Mutating a nanobody against a bacterial thioredoxin domain protein

The starting design was a nanobody (VHH) of 113 residues, and it had no well-defined position on its target, a bacterial thioredoxin domain-containing protein. Everything said here about structures and binding comes from computed predictions, not from measurements.

Target sequence: MKNKIIIGSTLLLLLSGCGGGPYKEFAQCLTDANVVMYGTDWCSHCADQKAMFGEDFDYINYVNCDFNADECSAAGVYGYPTWTIDGELLGAGVQTFQTLGKAASCTVPTVVFGQ

Starting nanobody: DVQLVESGGGLVQPGGSLRLSCAASESRSIKFNMAWYRQGPGEQRELVAVISSRGSTTYADSVKGRFTISRDNAKNMVYLLMSNLRPEDTAVYYCNRQNRGPWGQGTQVTVSS

Backbone model:
């Protein structure tokens, strides 16, 4: 005496249409604070730095020195990557989120491993 | 994602003019250096012009004196005014952030008599 109608309920389409990953707000905060990364597309250390942000590097103000040689020269870029805040040297080479966040007063995101 | 939408292409005769537009979906776009690229049939994508966030401009040699890049930060727009167009300017034109992020669909420019 069981009236079970098997509801062939189709999976609800969950449109996760939100852009950005776990570092979007952090990267946006850095950009709002006038943090800039200078680099090139051929630089392996620049690739390492970009990989730390993943897809959220799209929210970083990145200046490609192959296309902006005069701007990079005026900024005093001697190696790649070079990070500045408000035009002042923040650091050369790959920077940790803790270093960038402290300099820009941006909250460093807590990233759950495996996500 | 930062979304960039190109428009204003079309068919034009040699010696003609077009103005391309690039609409940015994000307000932070005013902080970015922006560029126009183009890709002709069977060719690699090439840089055409760059405009910095402060308004400085740089051009490829092939377009100097004929093309003008500009920006309107209040509207989040970047423009490419193309004058004295030649058949070799025929290409799909793309707006991008210095060869970064997703490429838009572009806008076709065809210069043909």

Residues are numbered sequentially along each chain, not by an antibody scheme. Every mutation was made in the nanobody, and each trial was built on and compared with the incumbent, the best design up to that point.

1. S53->V replaced a small polar side chain in CDR2 with a branched hydrophobic one. With the starting design unplaced, the serine had no known partner. The mutation was expected to reduce affinity and was dropped. The variant had no reliable placement either, so contacts could not explain the difference.

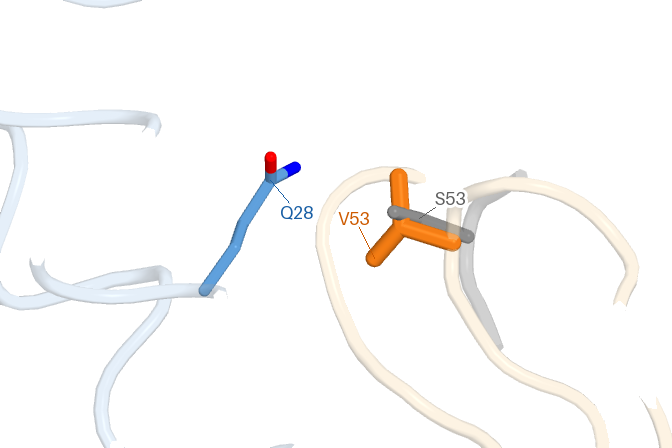
S53->V near target Q28, with the two binders overlaid; in the close-ups the old side chain is gray, the new one orange and target residues blue. Throughout, dashed lines are the polar contacts of just the one model drawn; the text goes by what most predictions agree on, which may be fewer bonds.

2. R28->D reversed a charge in CDR1, where the arginine likewise had no assignable contacts. This was predicted to be damaging, and the starting design remained the incumbent. The binder's position was still uncertain, leaving no structural reason to offer.

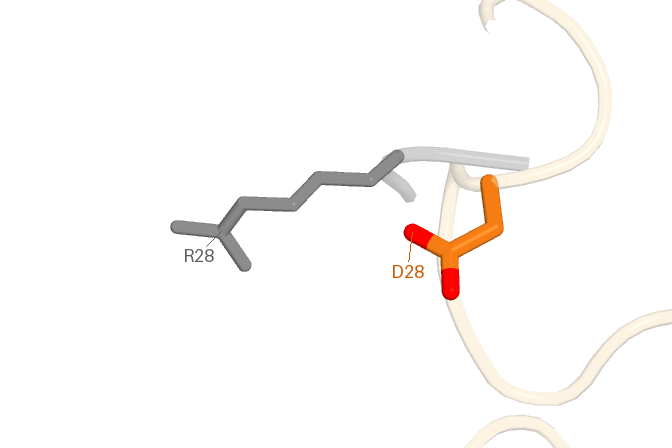
R28->D in an overlay of the two binders, with no target residue close enough to draw.

3. Q98->R, N99->G and G101->A reworked CDR3, which as yet had no defined partners. The variant was expected to be a stronger binder and became the incumbent. A recognizable interface appeared: R98 formed a salt bridge with target E71, G99 grazed target N64, F67 and N68, and A101 made no lasting contact. Pairing a long cation with the glutamate plausibly anchored the loop, though the three mutations shared the credit.

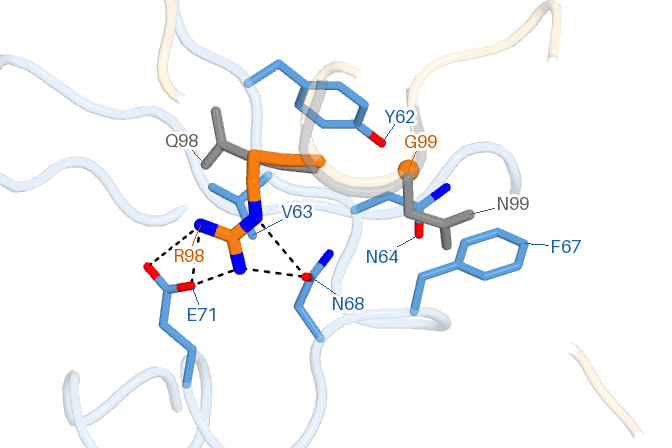
Q98->R and N99->G, overlaid beside target Y62, V63, N64, F67, N68 and E71.

4. R28->K and N33->T in CDR1 were combined with two CDR3 reversions, R98->Q and A101->G. R98 had paired with target E71 and N33 had brushed target N61, while the other two had no stable contacts. The set was expected to reduce affinity sharply and was discarded. The binder lost its defined placement, perhaps because neutral glutamine could not replace the salt bridge.

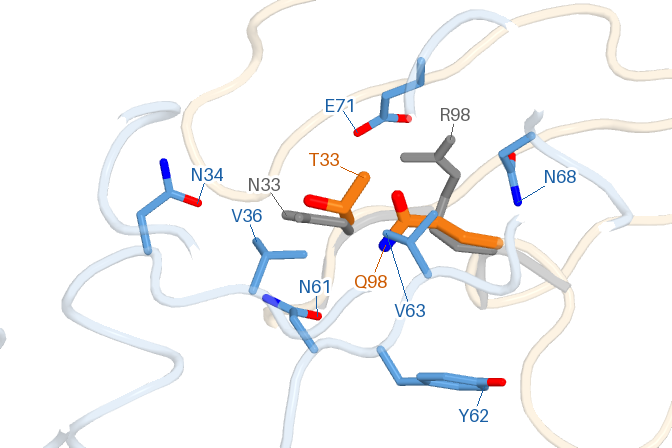
R98->Q and N33->T, overlaid near target N34, V36, N61, Y62, V63, N68 and E71.

5. F32->L, R97->L, R98->K and G99->N altered CDR1 and CDR3 together. F32 had rested against target Y59, and R97 had engaged both the charge and the backbone of target D58. R98 had held target E71, with G99 lying lightly against the target nearby. The result was predicted to be a much weaker binder and was not kept. No dependable pose remained. Leucine can neither pair with an acid nor donate side-chain hydrogen bonds, making position 97 one suspect among several.

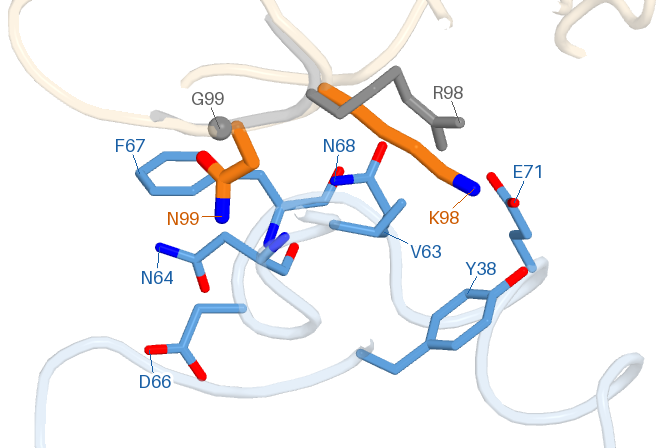
R98->K and G99->N, overlaid near target Y38, V63, N64, D66, F67, N68 and E71.

6. R100->D changed a single CDR3 residue, an arginine that had made a salt bridge with target D58 and hydrogen bonds to the backbone of target F57 and I60. The swap was predicted to be damaging and was rejected. The model could no longer place the binder with confidence. Aspartate probably repelled D58, and it had no donors to offer the backbone carbonyls.

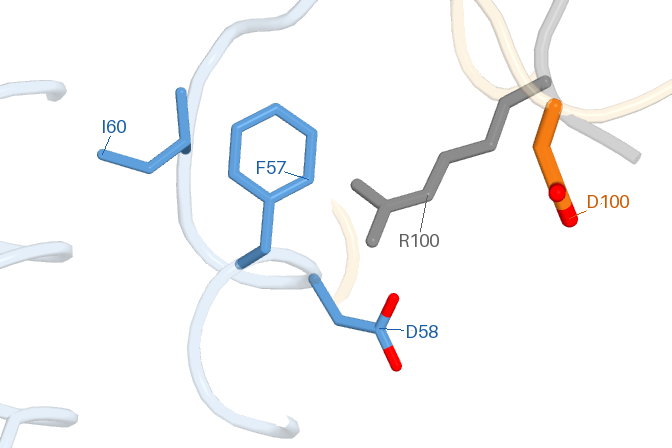
R100->D with target F57, D58 and I60.

7. R98->L put a hydrophobic side chain in place of the arginine paired with target E71. It was expected to reduce affinity, so the incumbent stood. The binder's placement again became uncertain. With nothing else changed, this pointed to a need for arginine's charged, hydrogen-bonding tip at this position.

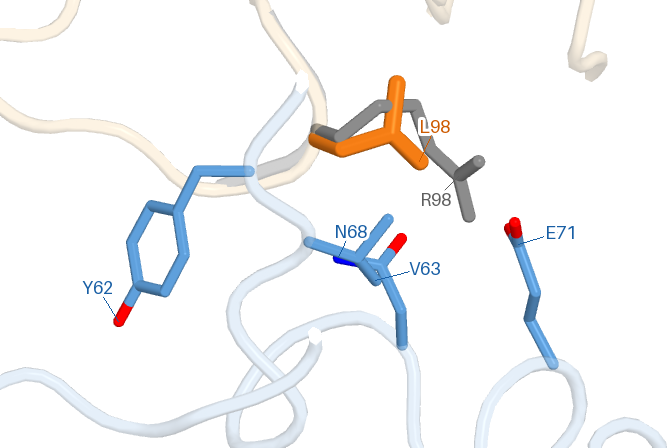
R98->L with target Y62, V63, N68 and E71.

8. R28->Q removed the charge from a CDR1 residue that had no persistent contact with the target. The variant was expected to be a weaker binder and was set aside. The new glutamine did lie against target Y59, so the contacts did not account for the result: an added contact was no guarantee of a better design.

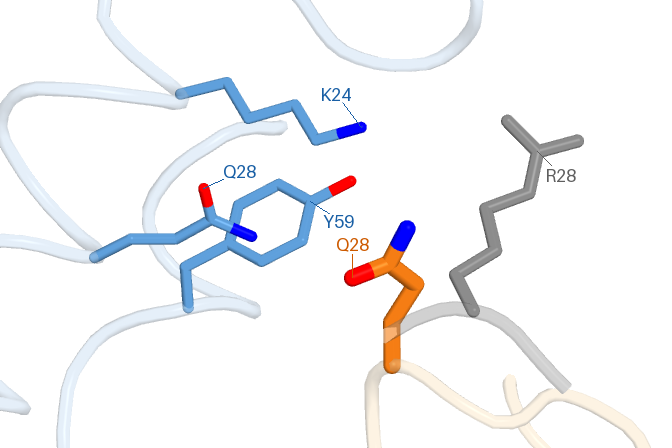
Binder R28->Q, overlaid near the target's K24, Q28 and Y59.

9. S29->H in CDR1 accompanied R98->Y and G99->Q in CDR3. S29 had been free of stable contacts, R98 had bridged to target E71, and G99 had skimmed target N64, F67 and N68. The combination was predicted to be highly damaging and was dropped. No convincing pose survived. Tyrosine gave up the salt bridge, and glutamine may have crowded a place where glycine had fitted.

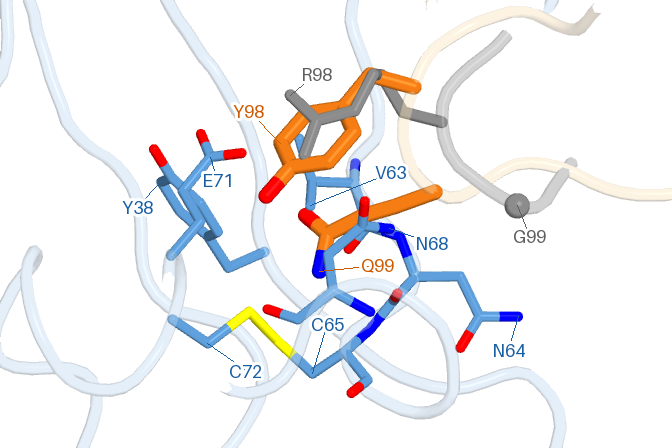
R98->Y and G99->Q, overlaid near target Y38, V63, N64, C65, N68, E71 and C72.

10. S29->R, R54->T and R100->K touched all three CDRs. Only R100 had held the target steadily, through D58 and the backbone of F57 and I60. The variant was expected to be a far weaker binder and was discarded. It had no settled placement. Lysine kept the charge but lacked arginine's broad fan of hydrogen-bond donors, a possible cause that could not be separated from the other two mutations.

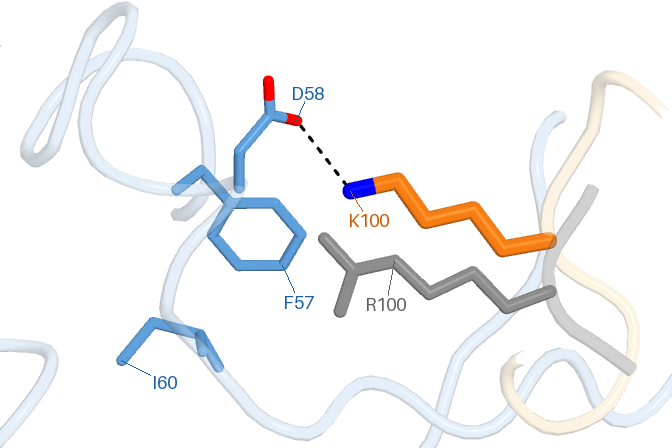
R100->K with target F57, D58 and I60.

11. N33->T, previously part of trial 4, was tried alone, replacing a CDR1 asparagine that had only brushed target N61. It was expected to enhance affinity and was carried forward. Threonine itself made no lasting contact, but the pose shifted. Binder R28 now formed a salt bridge with target D58 and both packed against and hydrogen-bonded to target Y59. The benefit therefore seemed indirect, coming from how the binder settled.

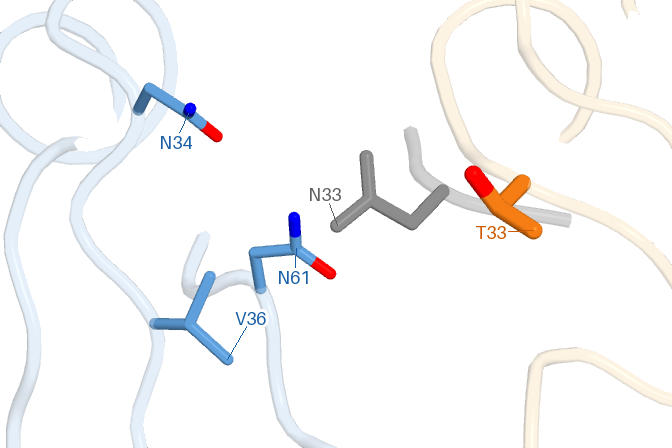
N33->T with target N34, V36 and N61.

12. R28->W, R97->N, G99->Q and R100->H replaced three arginines and a glycine. R28 had engaged target D58 and Y59, and R97 had bound D58 and the backbone at D58 and I60. G99 had hydrogen-bonded through its backbone to target N64, while R100 had bonded to the backbone of target F57 and I60 and packed on F57 and Y62. A large drop in affinity was expected, and the incumbent stayed. The pose became indeterminate, probably in part because so much positive charge had been stripped from around D58.

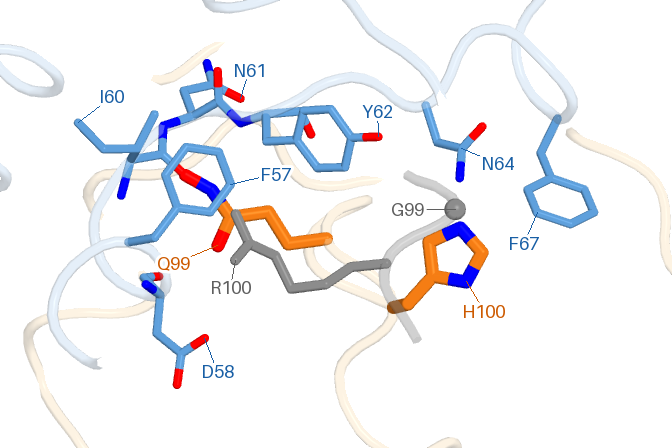
R100->H and G99->Q with target F57, D58, I60, N61, Y62, N64 and F67.

13. R28->L, F32->T, R97->H and R98->K came next. R28 and R97 had both paired with target D58, and F32 had covered target T31, Y59 and N61. R98 had packed on target V63 and bonded to N61, N64, N68 and E71, including a backbone-to-backbone hydrogen bond with N64 on a target strand. The set was predicted to be severely damaging and was rejected. The binder could not be reliably positioned. Losing an aromatic ring and several arginine contacts at once likely contributed, with no single culprit identifiable.

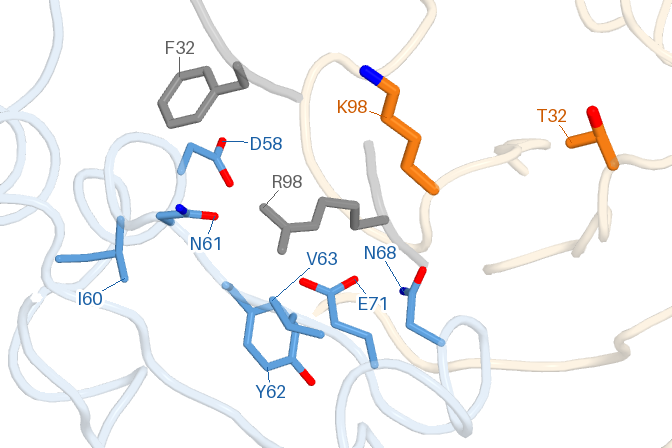
R98->K and F32->T with target D58, I60, N61, Y62, V63, N68 and E71.

14. R28->Y, F32->Y, G99->L and A101->K spared the CDR3 arginines. R28 had contacted target D58 and Y59, F32 had lain on target T31, Y59 and N61, G99 had bonded to target N64, and A101 had grazed target D41. This variant was expected to be a much weaker binder and was not retained. It lacked a clear pose. Extra bulk at positions 32 and 99 may have obstructed the fit, though neither change was isolated.

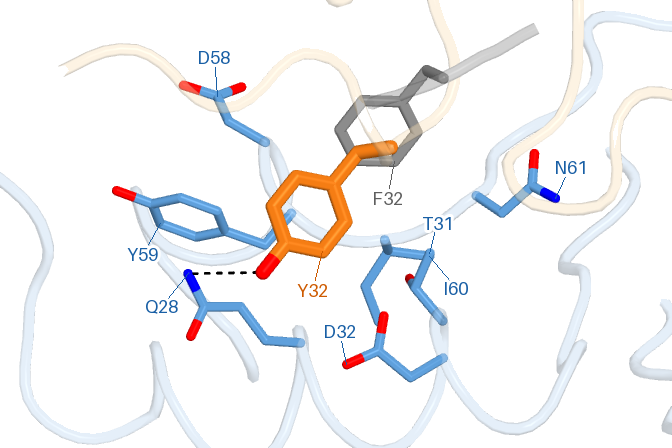
F32->Y with the target's Q28, T31, D32, D58, Y59, I60 and N61.

15. R28->I, S29->V, S52->T and S53->V placed beta-branched side chains in CDR1 and CDR2. R28 had bound target D58 and Y59, while the three serines had no stable contacts. The combination was predicted to be advantageous and became the incumbent. I28 kept the packing on Y59 without the polar bonds, and the other new residues stayed off the target. Binder K31 gained a salt bridge with target D32, F32 added packing on target I60, and R98 packed on target E71, although R100 stopped packing on target F57. The branched residues may have adjusted the loops, but none could be credited alone; S53->V by itself had been unfavorable in the starting design.

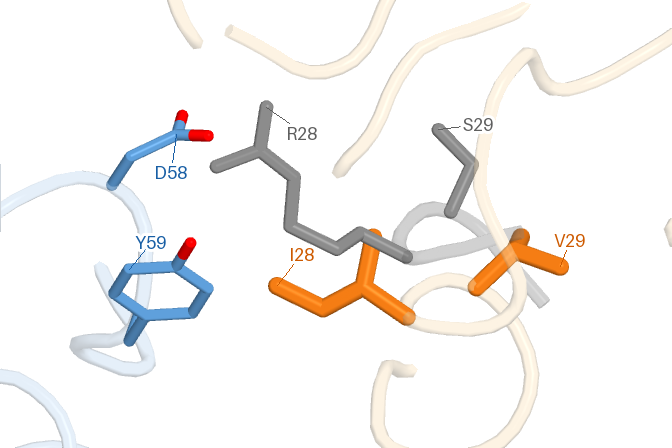
R28->I and S29->V with target D58 and Y59.

16. R98->T shortened the CDR3 residue that had spanned target N61, V63, N64, N68 and E71. It was expected to reduce affinity greatly and was dropped. The binder adopted a different pose, with threonine packing on target F67 and hydrogen-bonding to N68. Like leucine earlier, threonine had neither the reach nor the charge to pair with E71, which likely explained the loss.

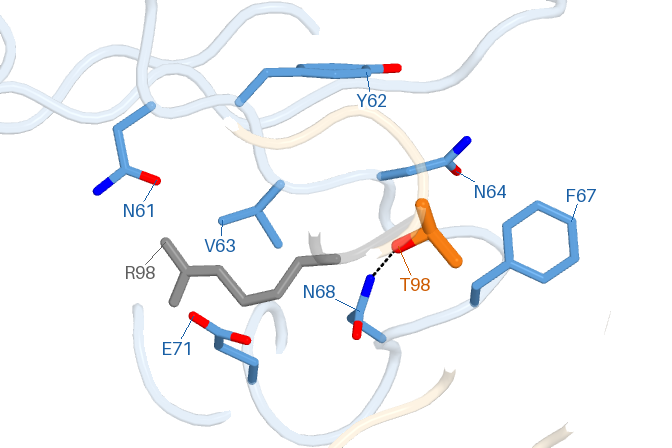
R98->T with target N61, Y62, V63, N64, F67, N68 and E71.

17. F32->W enlarged the CDR1 ring that had sat on target T31, Y59, I60 and N61. The mutation was predicted to be very damaging, and the incumbent was kept. Tryptophan made no stable contact. R97 gained a hydrogen bond to the backbone of target I60 but lost its salt bridge with D58, and R98 no longer packed on target E71. The larger ring apparently did not fit the patch and unsettled the neighboring contacts.

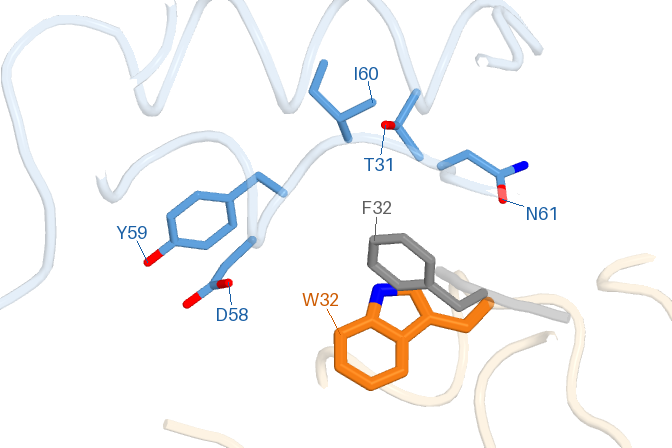
F32->W with target T31, D58, Y59, I60 and N61.

18. I28->R, T52->S and G99->N restored three starting residues. I28 had leaned on target Y59, T52 had no steady partner, and G99 had made its backbone hydrogen bond to target N64. The variant was expected to be a far weaker binder and was discarded. Its placement was unresolved. Since R28 and S52 had both been present in well-placed earlier incumbents, the loss of glycine was the likeliest cause.

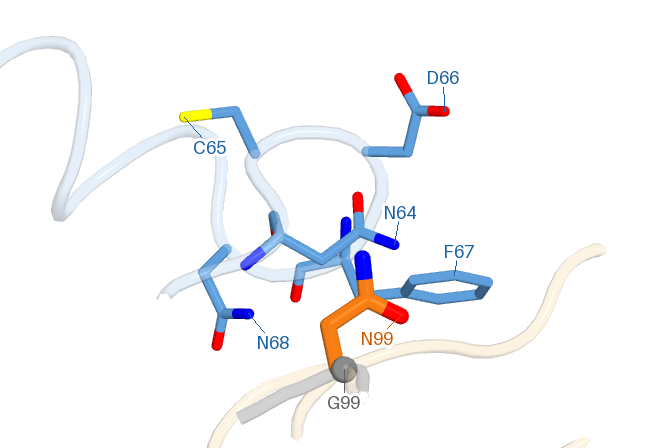
G99->N, overlaid near target N64, C65, D66, F67 and N68.

19. I28->V was joined by R97->W, G99->R and R100->F. I28 had touched target Y59 and G99 had bonded to target N64, while both arginines had paired with target D58 and bonded to the nearby backbone. The set was expected to reduce affinity substantially and was rejected. In a different pose, V28 and W97 made no lasting contact, and F100 only grazed target D41 and F67. R99 took over R100's role, pairing with D58 and bonding to the backbone of F57, D58 and I60. This suggested a site that attracts arginine, although one relocated arginine did not make up for the other changes.

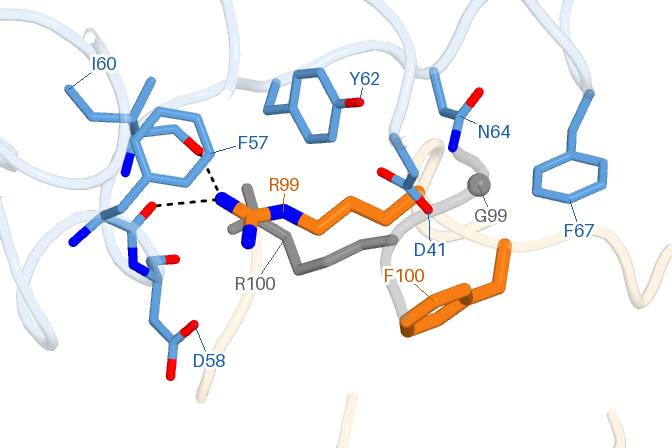
G99->R and R100->F with target D41, F57, D58, I60, Y62, N64 and F67.

The best design overall came from trial 15 and carried R28->I, S29->V, N33->T, S52->T, S53->V, Q98->R, N99->G and G101->A. It was expected to be a much stronger binder than the start, though its interface was modelled with only moderate confidence.

Final nanobody: DVQLVESGGGLVQPGGSLRLSCAASESIVIKFTMAWYRQGPGEQRELVAVITVRGSTTYADSVKGRFTISRDNAKNMVYLLMSNLRPEDTAVYYCNRRGRAPWGQGTQVTVSS

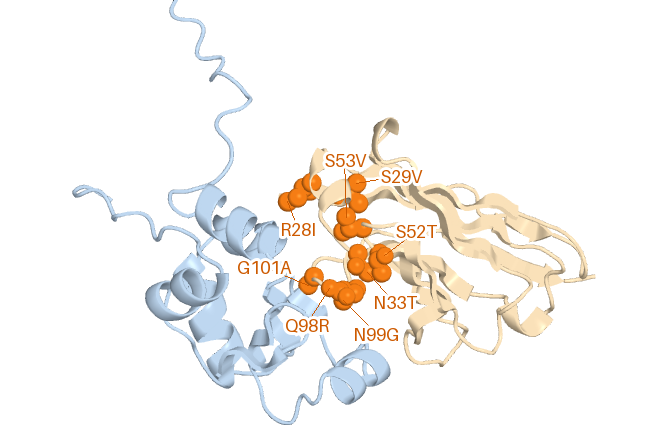
The final complex, with the target pale blue, the binder pale orange and side chains that differ from the start as orange spheres.

For this target, the predictions favored an arginine-rich CDR3 that met acidic side chains and exposed backbone together. Binder R98 ran along the target's strand to E71, while R97 and R100 converged on target D58 and the backbone around it. Single mutations supported arginine at 98 and 100; the evidence for R97, and for glycine at 99 beside target N64, came from combined mutations and the modelled contacts.

In CDR1, the predictions favored phenylalanine at 32 over target T31, Y59, I60 and N61, and threonine over asparagine at 33. Binder I28 rested on target Y59, and binder K31 paired with target D32. Framework residues Y37, R45 and W103 packed on target F67, with Y37 also bonding to N68, and binder V2 made a backbone hydrogen bond to target D58. Neither K31 nor these framework positions was varied, nor was binder D1, whose negative charge sat close to that of D58.

The predictions disfavored an acid at 100, short or uncharged side chains at 98, and tryptophan at 32. They also went against every combination that replaced G99 or swapped a CDR3 arginine for lysine.